# Minibinder substitutions against the Miro domain of human mitochondrial Rho GTPase 1

Target, the Miro domain of human mitochondrial Rho GTPase 1: RNVFRCNVIGVKNCGKSGVLQALLGRNLMRQKKIREDHKSYYAINTVYVYGQEKYLLLHDISESEFLTEAEIICDVVCLVYDVSNPKSFEYCARIFKQHFMDSRIPCLIVAAKSDLHEVKQEYSISPTDFCRKHKMPPPQAFTCNTADAPSKDIFVKLTTMAMY

Starting binder: MEKRVLVPLPLLYQDKKGEVREFTFEFEVLESWVDDKGDPVVPDEEFEKQYNKFLKKLKEERKKQ

This is the structural model for those sequences.
């Protein structure tokens, strides 16, 4: 297999579009000019894992009380919360528990907007403790607000998790 | 035999110059695999088959850059 589906899930304005644009090599400074003309919720690019060329297909999933079957079926899940929004992690935790906790689909939690001031999440346990409890990797810090190209570390991790 | 339909998938990709472009791939799927919202639920084997066609077309689009 050379192509892996990753559903990107999180509350509105948590940074999901920034994750897609980072895969495409864009930082926050370049987003406005092009985004208004493109209505796609899908992005694809190459990701190198152990020197092998793979393709990661991201699907930006709209915030909802319930996910459809088409929104659940994927190879890896990217759950995104905004470190500066105290209400954003609860959604990630709820969707994980509703649809992915008992599934074989691997999940990665991304702490988006990591350049901003981090606030305590309004949830019963911290994101770090949640990941530990559910045997997931610790939350991955991420930001598109850089002068250079955004880090691709989360995409290598997502692709590696989808492979194995 | 059940009818097959084309479901368009507009997606963003990065071209050779580093610019973001849009490419629409048409998934050929069974009509019964399309939900009420128009989204396809595609079995893993069929996804891989359709996706290999997609990769070929994406590489062709990048060569035009």
């Amino acid at each position: 297999r050379n192509v892996f589906r990753c559903n990107v899930i999180g509350v509105k304005n948590c940074g999901k579009s920034g994750v897609l644009q980072a895969l495409l090599g864009r930082n926050l400074m370049r987003q406005k000019k092009i985004r208004e003309d493109h209505k796609s919720y899908y992005a694809i690019n190459t990701v190198y894992v152990y020197g092998q060329e793979k393709y990661l297909l991201l699907h930006d999933i709209s915030e909802s009380e319930f996910l459809t079957e088409a929104e659940i079926i994927c190879d890896v899940v990217c759950l995104v919360y905004d470190v500066s929004n105290p209400k954003s992690f609860e959604y990630c935790a709820r969707i994980f528990k509703q649809h992915f906790m008992d599934s074989r689909i691997p999940c990665l939690i991304v702490a988006a907007k990591s350049d901003l001031h981090e606030v305590k999440q309004e949830y019963s346990i911290s994101p770090t403790d949640f990941c530990r409890k559910h045997k997931m990797p610790p939350p991955q810090a991420f930001t598109c607000n850089t002068a250079d190209a955004p880090s691709k570390d989360i995409f290598v991790k997502l692709t590696t998790m989808a492979m194995y | 035999m059940e009818k097959r339909v084309l479901v368009p998938l507009p997606l963003l990709y990065q071209d050779k110059k580093g610019e973001v472009r849009e490419f629409t791939f048409e998934f050929e799927v069974l009509e019964s695999w399309v939900d009420d919202k128009g989204d396809p639920v595609v079995p893993d084997e069929e996804f891989e088959k359709q996706y290999n066609k997609f990769l070929k077309k994406l590489k062709e689009e990048r060569k035009k850059q």

All structures and outcomes here were computed, and none was measured experimentally.

## Trial 1: Phe12, Asp14 and Gln20

The starting binder, the first reference, received phenylalanine in place of Leu12, aspartate in place of Gln14 and glutamine in place of Val20. All three original residues touched target Leu24, and Leu12 also formed backbone hydrogen bonds with target Tyr42 and Ile44. The calculation strongly disfavored this variant. No reliable pose emerged, leaving the cause unclear.

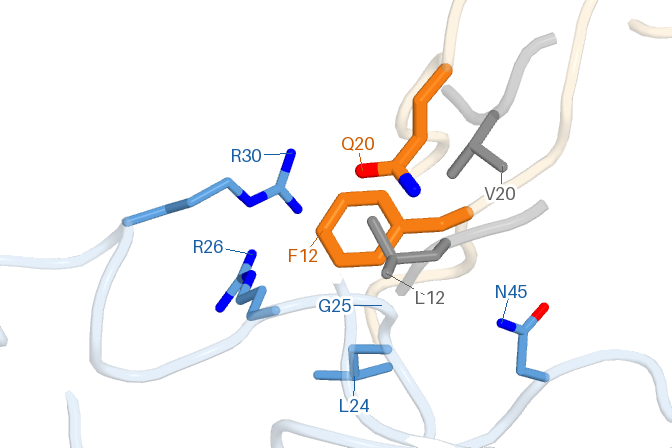
Phe12 and Gln20 near target Leu24, Arg26 and Asn45, with the old binder overlaid on the new pose (old side chains gray, new orange, target blue). These views use one predicted model apiece and draw its polar contacts as dashes; the text follows the consensus of the predictions, so the two can differ.

## Trial 2: Ile12, Gln19 and Tyr58

Isoleucine went in place of Leu12, glutamine in place of Glu19 and tyrosine in place of Leu58. Leu12 lay against target Leu24, His38, Ser40 and Ala43, Glu19 paired with target Arg30, and Leu58 grazed target Ile44 and Tyr55. The set was predicted to be slightly harmful. Tyr58 packed more closely, but losing the Ala43 contact and the salt bridge may have outweighed that.

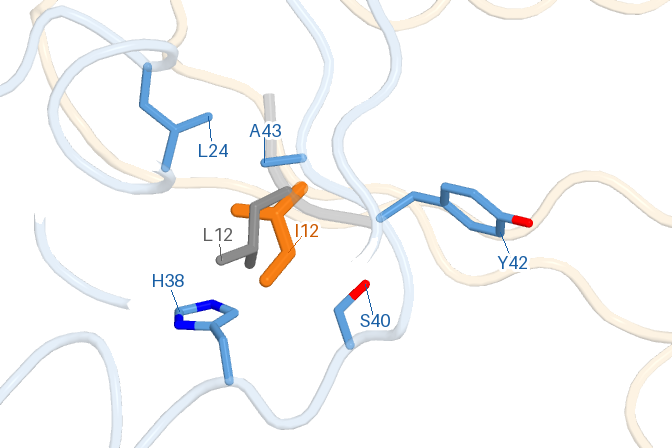
Isoleucine in place of Leu12, among target Leu24, His38, Ser40 and Ala43.

## Trial 3: Val14

The first strand received valine in place of Gln14, which hydrogen-bonded to the target's Asn45 and Leu24 backbone. Predicted binding was about the same. Valine kept only the packing against Leu24, suggesting those hydrogen bonds were dispensable.

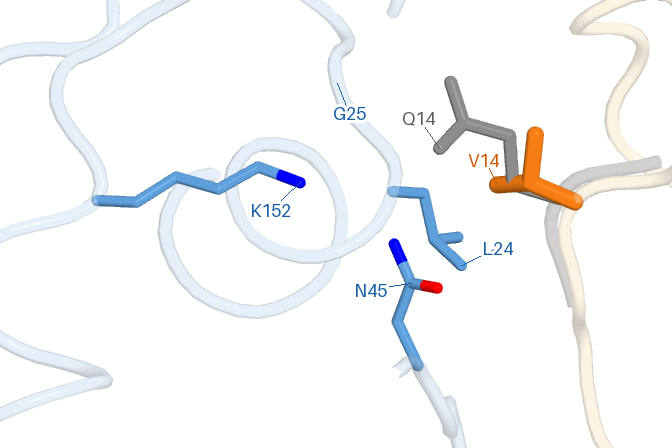
Valine in place of Gln14, near target Leu24 and Asn45.

## Trial 4: Ala20

The second strand took alanine in place of Val20, which rested against target Leu24 and Arg26. The substitution was predicted to be harmless. Alanine hardly reached either residue, so this packing probably mattered little.

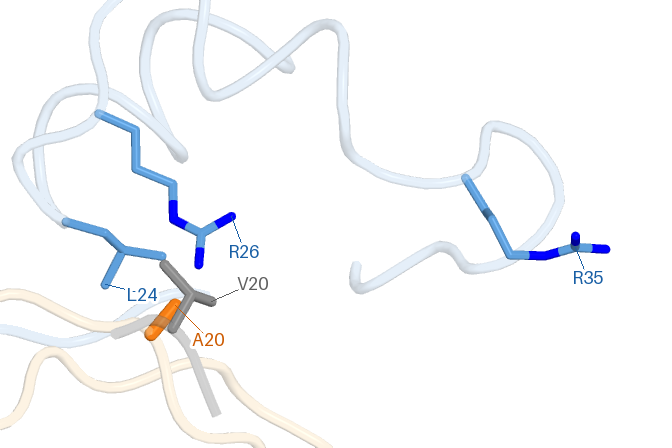
Alanine in place of Val20, near target Leu24 and Arg26.

## Trial 5: Glu10, Ser22 and Ala51

This trial put glutamate in place of Pro10, serine in place of Glu22 and alanine in place of Tyr51. Pro10's backbone hydrogen-bonded to target Ser40, Glu22 brushed target His38 and Ser40, and helical Tyr51 covered target Val3. The calculation showed no clear preference. Those contacts faded, perhaps offset by new hydrogen bonds from the binder to target Asn27 and Gln31.

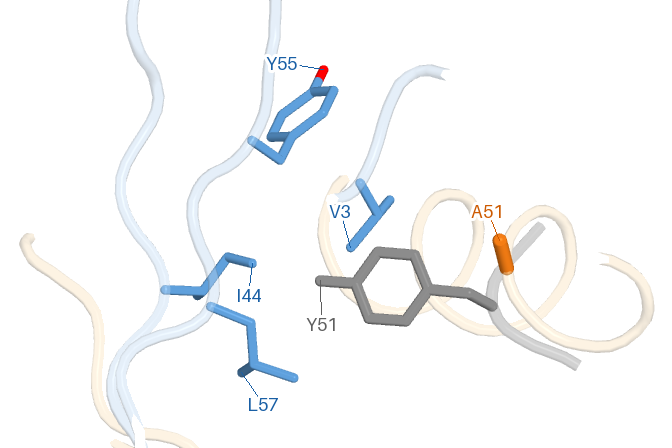
Alanine in place of Tyr51, near target Val3, Tyr55 and Leu57.

## Trial 6: Phe10, Arg41 and Trp59

The binder received phenylalanine in place of Pro10, arginine in place of Val41 and tryptophan in place of Lys59. Pro10 bonded to target Ser40, loop residue Val41 touched target Glu69 and Ala70, and Lys59 grazed target Tyr55. By the model, binding became less likely. Phe10 reached target Lys39 and Tyr41, Arg41 paired with Glu69, and Trp59 lay against Tyr55. Losses elsewhere, including binder Phe54's contact with target Ile44, may have counted for more.

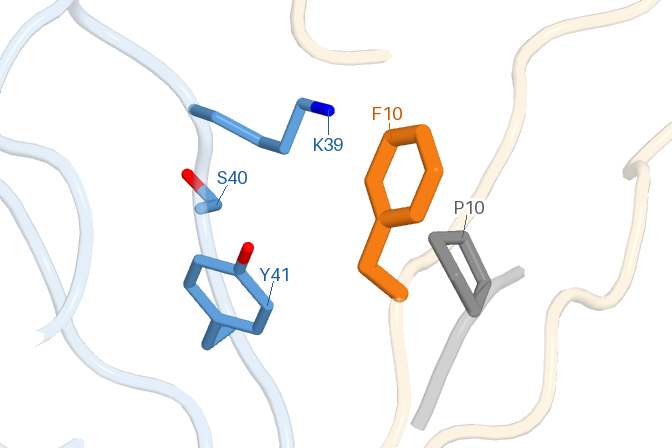
Phenylalanine in place of Pro10, beside target Lys39, Ser40 and Tyr41.

## Trial 7: Ile11, Gly51 and Val55

Isoleucine went in place of Leu11, glycine in place of Tyr51 and valine in place of Leu55. The old residues touched target Tyr42, Val3 and Tyr55, respectively. The calculation strongly favored this variant, which replaced the starting binder as the reference.

Ile11 kept Tyr42 and added target Ile44 and Leu57, while Val55 kept Tyr55. Binder Phe47 and Phe54 also reached Leu57. Beta-branched isoleucine suits a strand, and removing the tyrosine ring may have let the helix settle against this hydrophobic patch, although no substitution was tested alone.

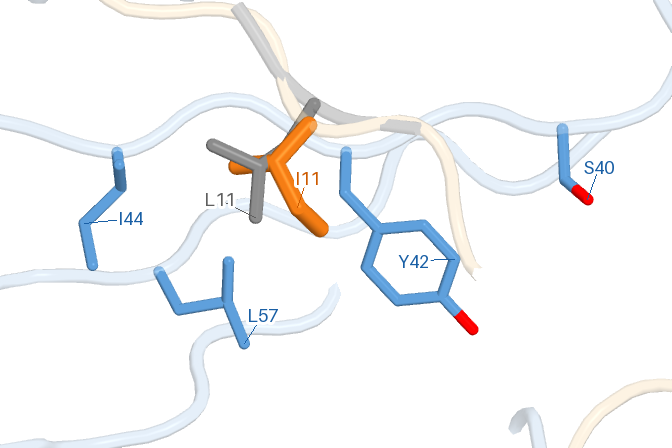
Isoleucine in place of Leu11, with target Tyr42, Ile44 and Leu57.

## Trial 8: Gly39, Asn47 and Leu48

This trial put glycine in place of Asp39, asparagine in place of Phe47 and leucine in place of Glu48. Asp39 skimmed the target around Tyr42 and Ala70, Phe47 lay against target Val3, Arg5 and Leu57, and Glu48 touched target Arg1. The set was predicted to be neutral and was not kept. Leu48 retained Arg1, but Asn47 lost the ring's packing. A backbone hydrogen bond from Gly39 to Tyr42 and new packing elsewhere may have compensated.

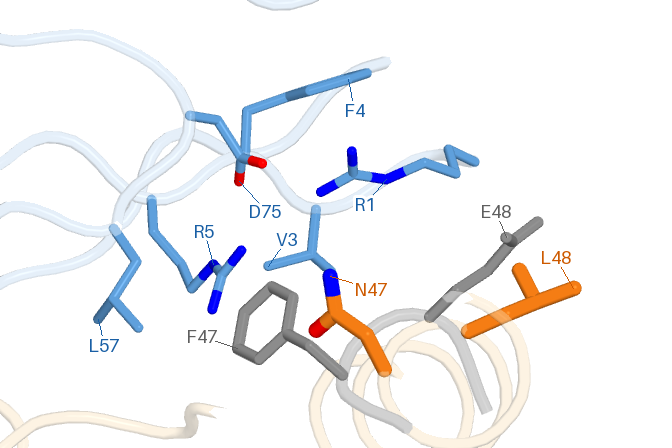
Asn47 and Leu48 in place of Phe47 and Glu48, near target Arg1, Val3 and Arg5.

## Trial 9: Met9, Ile13 and Gly54

The binder took methionine in place of Leu9, isoleucine in place of Tyr13 and glycine in place of Phe54. Leu9 touched target Tyr42, Tyr13 brushed target Leu24 and Ile44, and Phe54 covered target Ile44 and Leu57. Modelled binding changed little, and the reference stayed. Met9 and Ile13 made similar contacts, Gly54 made no lasting ones, and the pose shifted. A ring at position 54 appeared unnecessary.

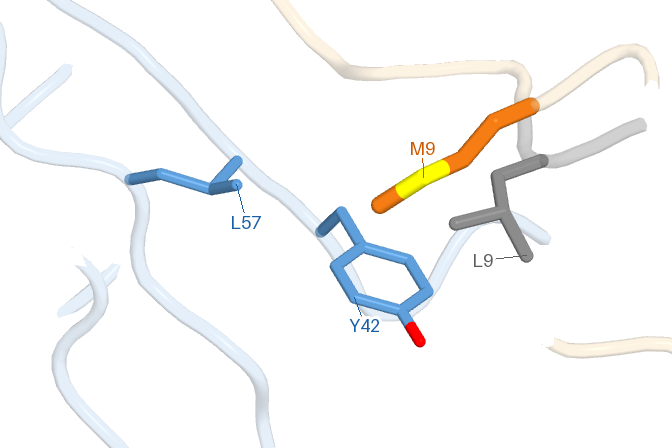
Methionine in place of Leu9, near target Tyr42 and Leu57.

## Trial 10: Met23, Gly39 and Leu54

Methionine went in place of Phe23, glycine in place of Asp39 and leucine in place of Phe54. Phe23, on the second strand, had no stable target contact, Asp39 had only glancing ones, and Phe54 covered target Ile44 and Leu57. The combination was predicted to be very helpful and became the reference.

Leu54 kept both contacts, Met23 grazed Ile44, and the binder's first strand gained contacts with target His38 and Ser40. Aliphatic side chains may have fitted here better than rigid rings. Gly39 had also appeared in a neutral trial, but individual contributions remained unresolved.

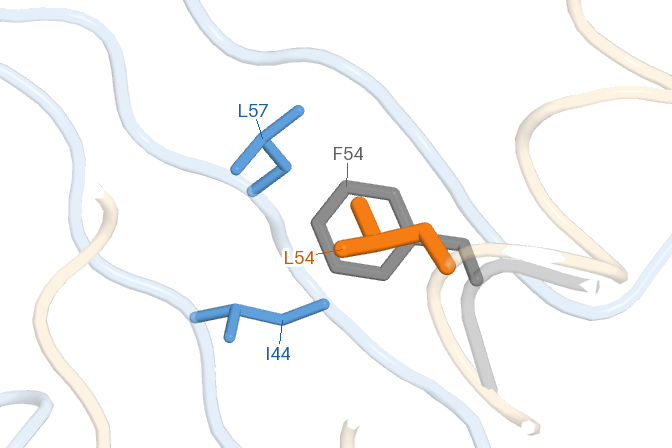
Leucine in place of Phe54, beside target Ile44 and Leu57.

## Trial 11: Trp47, Phe54 and Tyr55

The helix received tryptophan in place of Phe47, phenylalanine in place of Leu54 and tyrosine in place of Val55. Together, the old residues covered target Val3, Arg5, Ile44, Tyr55 and Leu57. The calculation disfavored the set. Trp47 hydrogen-bonded to Val3's backbone, but binder positions 11 and 47 both lost Leu57, suggesting that the added bulk disturbed the central packing.

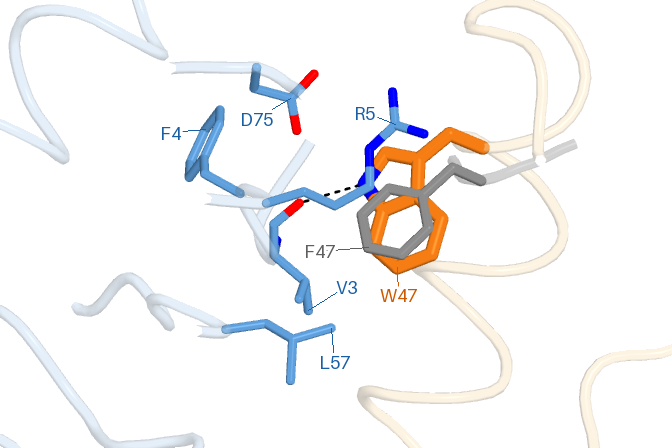
Tryptophan in place of Phe47, near target Val3, Arg5 and Leu57.

## Trial 12: Phe51

The helix took phenylalanine in place of Gly51, which only skimmed target Val3. This variant was less likely to bind, by the model. The ring reached target Val3, Arg5 and Leu57, while binder Ile11 lost Leu57. Although glycine usually destabilizes helices, the room it left here was probably worth more than the ring's contacts.

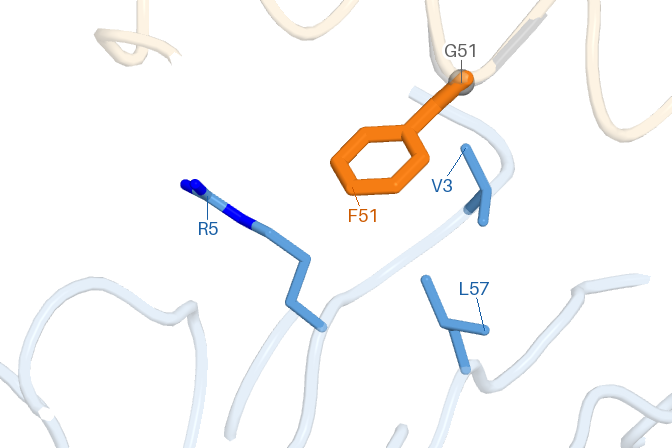
Phenylalanine in place of Gly51, with target Val3, Arg5 and Leu57.

## Trial 13: Leu42

The loop received leucine in place of Val42, whose backbone hydrogen-bonded to target Arg5. The calculation slightly favored it, and it became the reference. That bond persisted, and binder Asp35 gained one to the backbone of target Ala70, so the small benefit may have come from a loop adjustment.

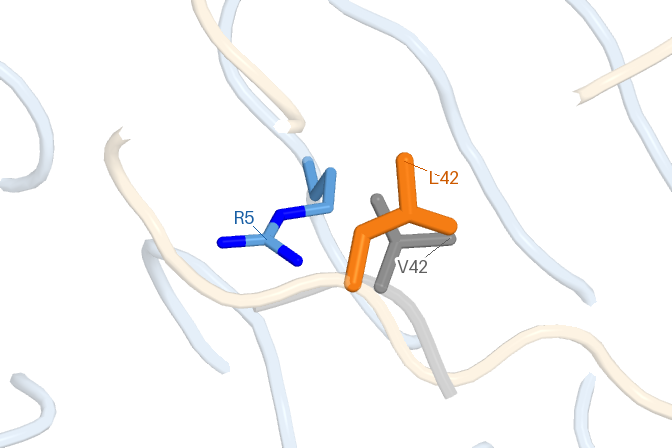
Leucine in place of Val42, beside target Arg5.

## Trial 14: Glu10, Leu11 and Asn47

This trial put glutamate in place of Pro10, leucine in place of Ile11 and asparagine in place of Phe47. Pro10 bonded to target Ser40, Ile11 touched target Tyr42, Ala43, Ile44 and Leu57, and Phe47 covered target Val3, Phe4, Arg5 and Leu57. The set was predicted to be harmful.

Glu10 formed a salt bridge with target Lys39, but Leu11 kept only Tyr42 and Asn47 only Arg5. Since Glu10 and Asn47 had each appeared in neutral variants, losing Ile11 was the likeliest cause, though it was not isolated.

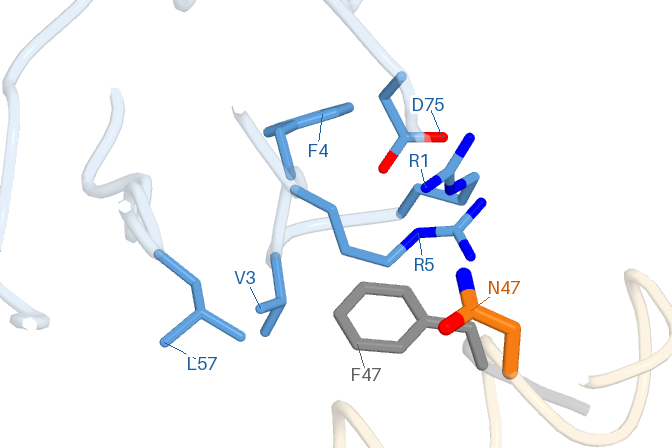
Asparagine in place of Phe47, near target Val3, Phe4, Arg5 and Leu57.

## Trial 15: Glu10, Ile14 and Asn37

Glutamate went in place of Pro10, isoleucine in place of Gln14 and asparagine in place of Lys37. Pro10 bonded to target Ser40 and Gln14 to target Leu24 and Asn45, while Lys37 touched target Thr68 and paired with target Glu71. Predicted binding was essentially unchanged, so the reference stood. Asn37 kept Thr68, but these polar bonds disappeared, suggesting they were replaceable.

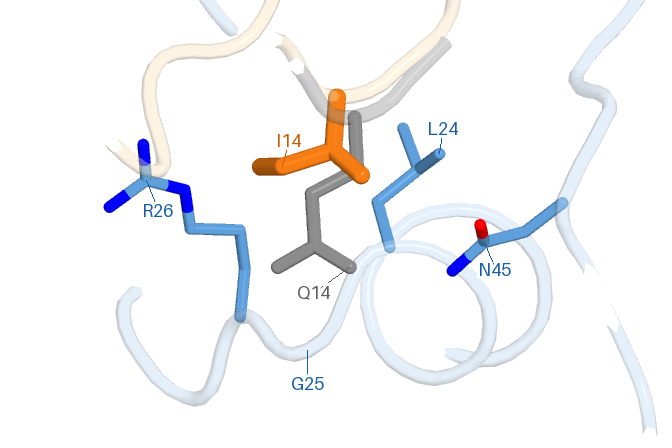
Isoleucine in place of Gln14, near target Leu24, Arg26 and Asn45.

## The resulting design and what the predictions favored

The best design by the calculation came from trial 13 and carried Ile11, Met23, Gly39, Leu42, Gly51, Leu54 and Val55. It was predicted to be far better than the start, with a confidently modelled interface.

Final binder: MEKRVLVPLPILYQDKKGEVREMTFEFEVLESWVDDKGGPVLPDEEFEKQGNKLVKKLKEERKKQ

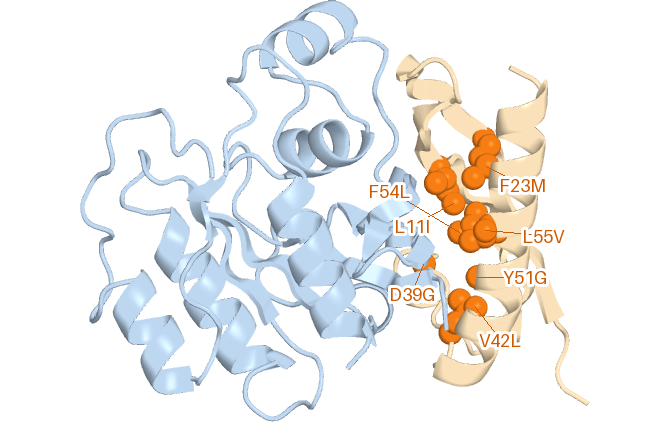
The final complex, with the target pale blue, the binder pale orange and side chains differing from the start as orange spheres.

The predictions favored a binder strand paired through Leu12 with the backbone of target Tyr42 and Ile44, and an isoleucine at position 11 reaching target Ile44 and Leu57. On the binder's helix, they favored glycine at 51 and modest aliphatic side chains at 54 and 55, with Phe47 and Leu58 extending the packing to target Arg5 and Tyr55.

Binder positions 14 and 20 each tolerated a smaller nonpolar residue, and peripheral polar bonds appeared to matter little. The calculations argued against crowding the helix with aromatic rings, most clearly at 51. Once Ile11 was present, every disfavored variant had lost that position's contact with target Leu57.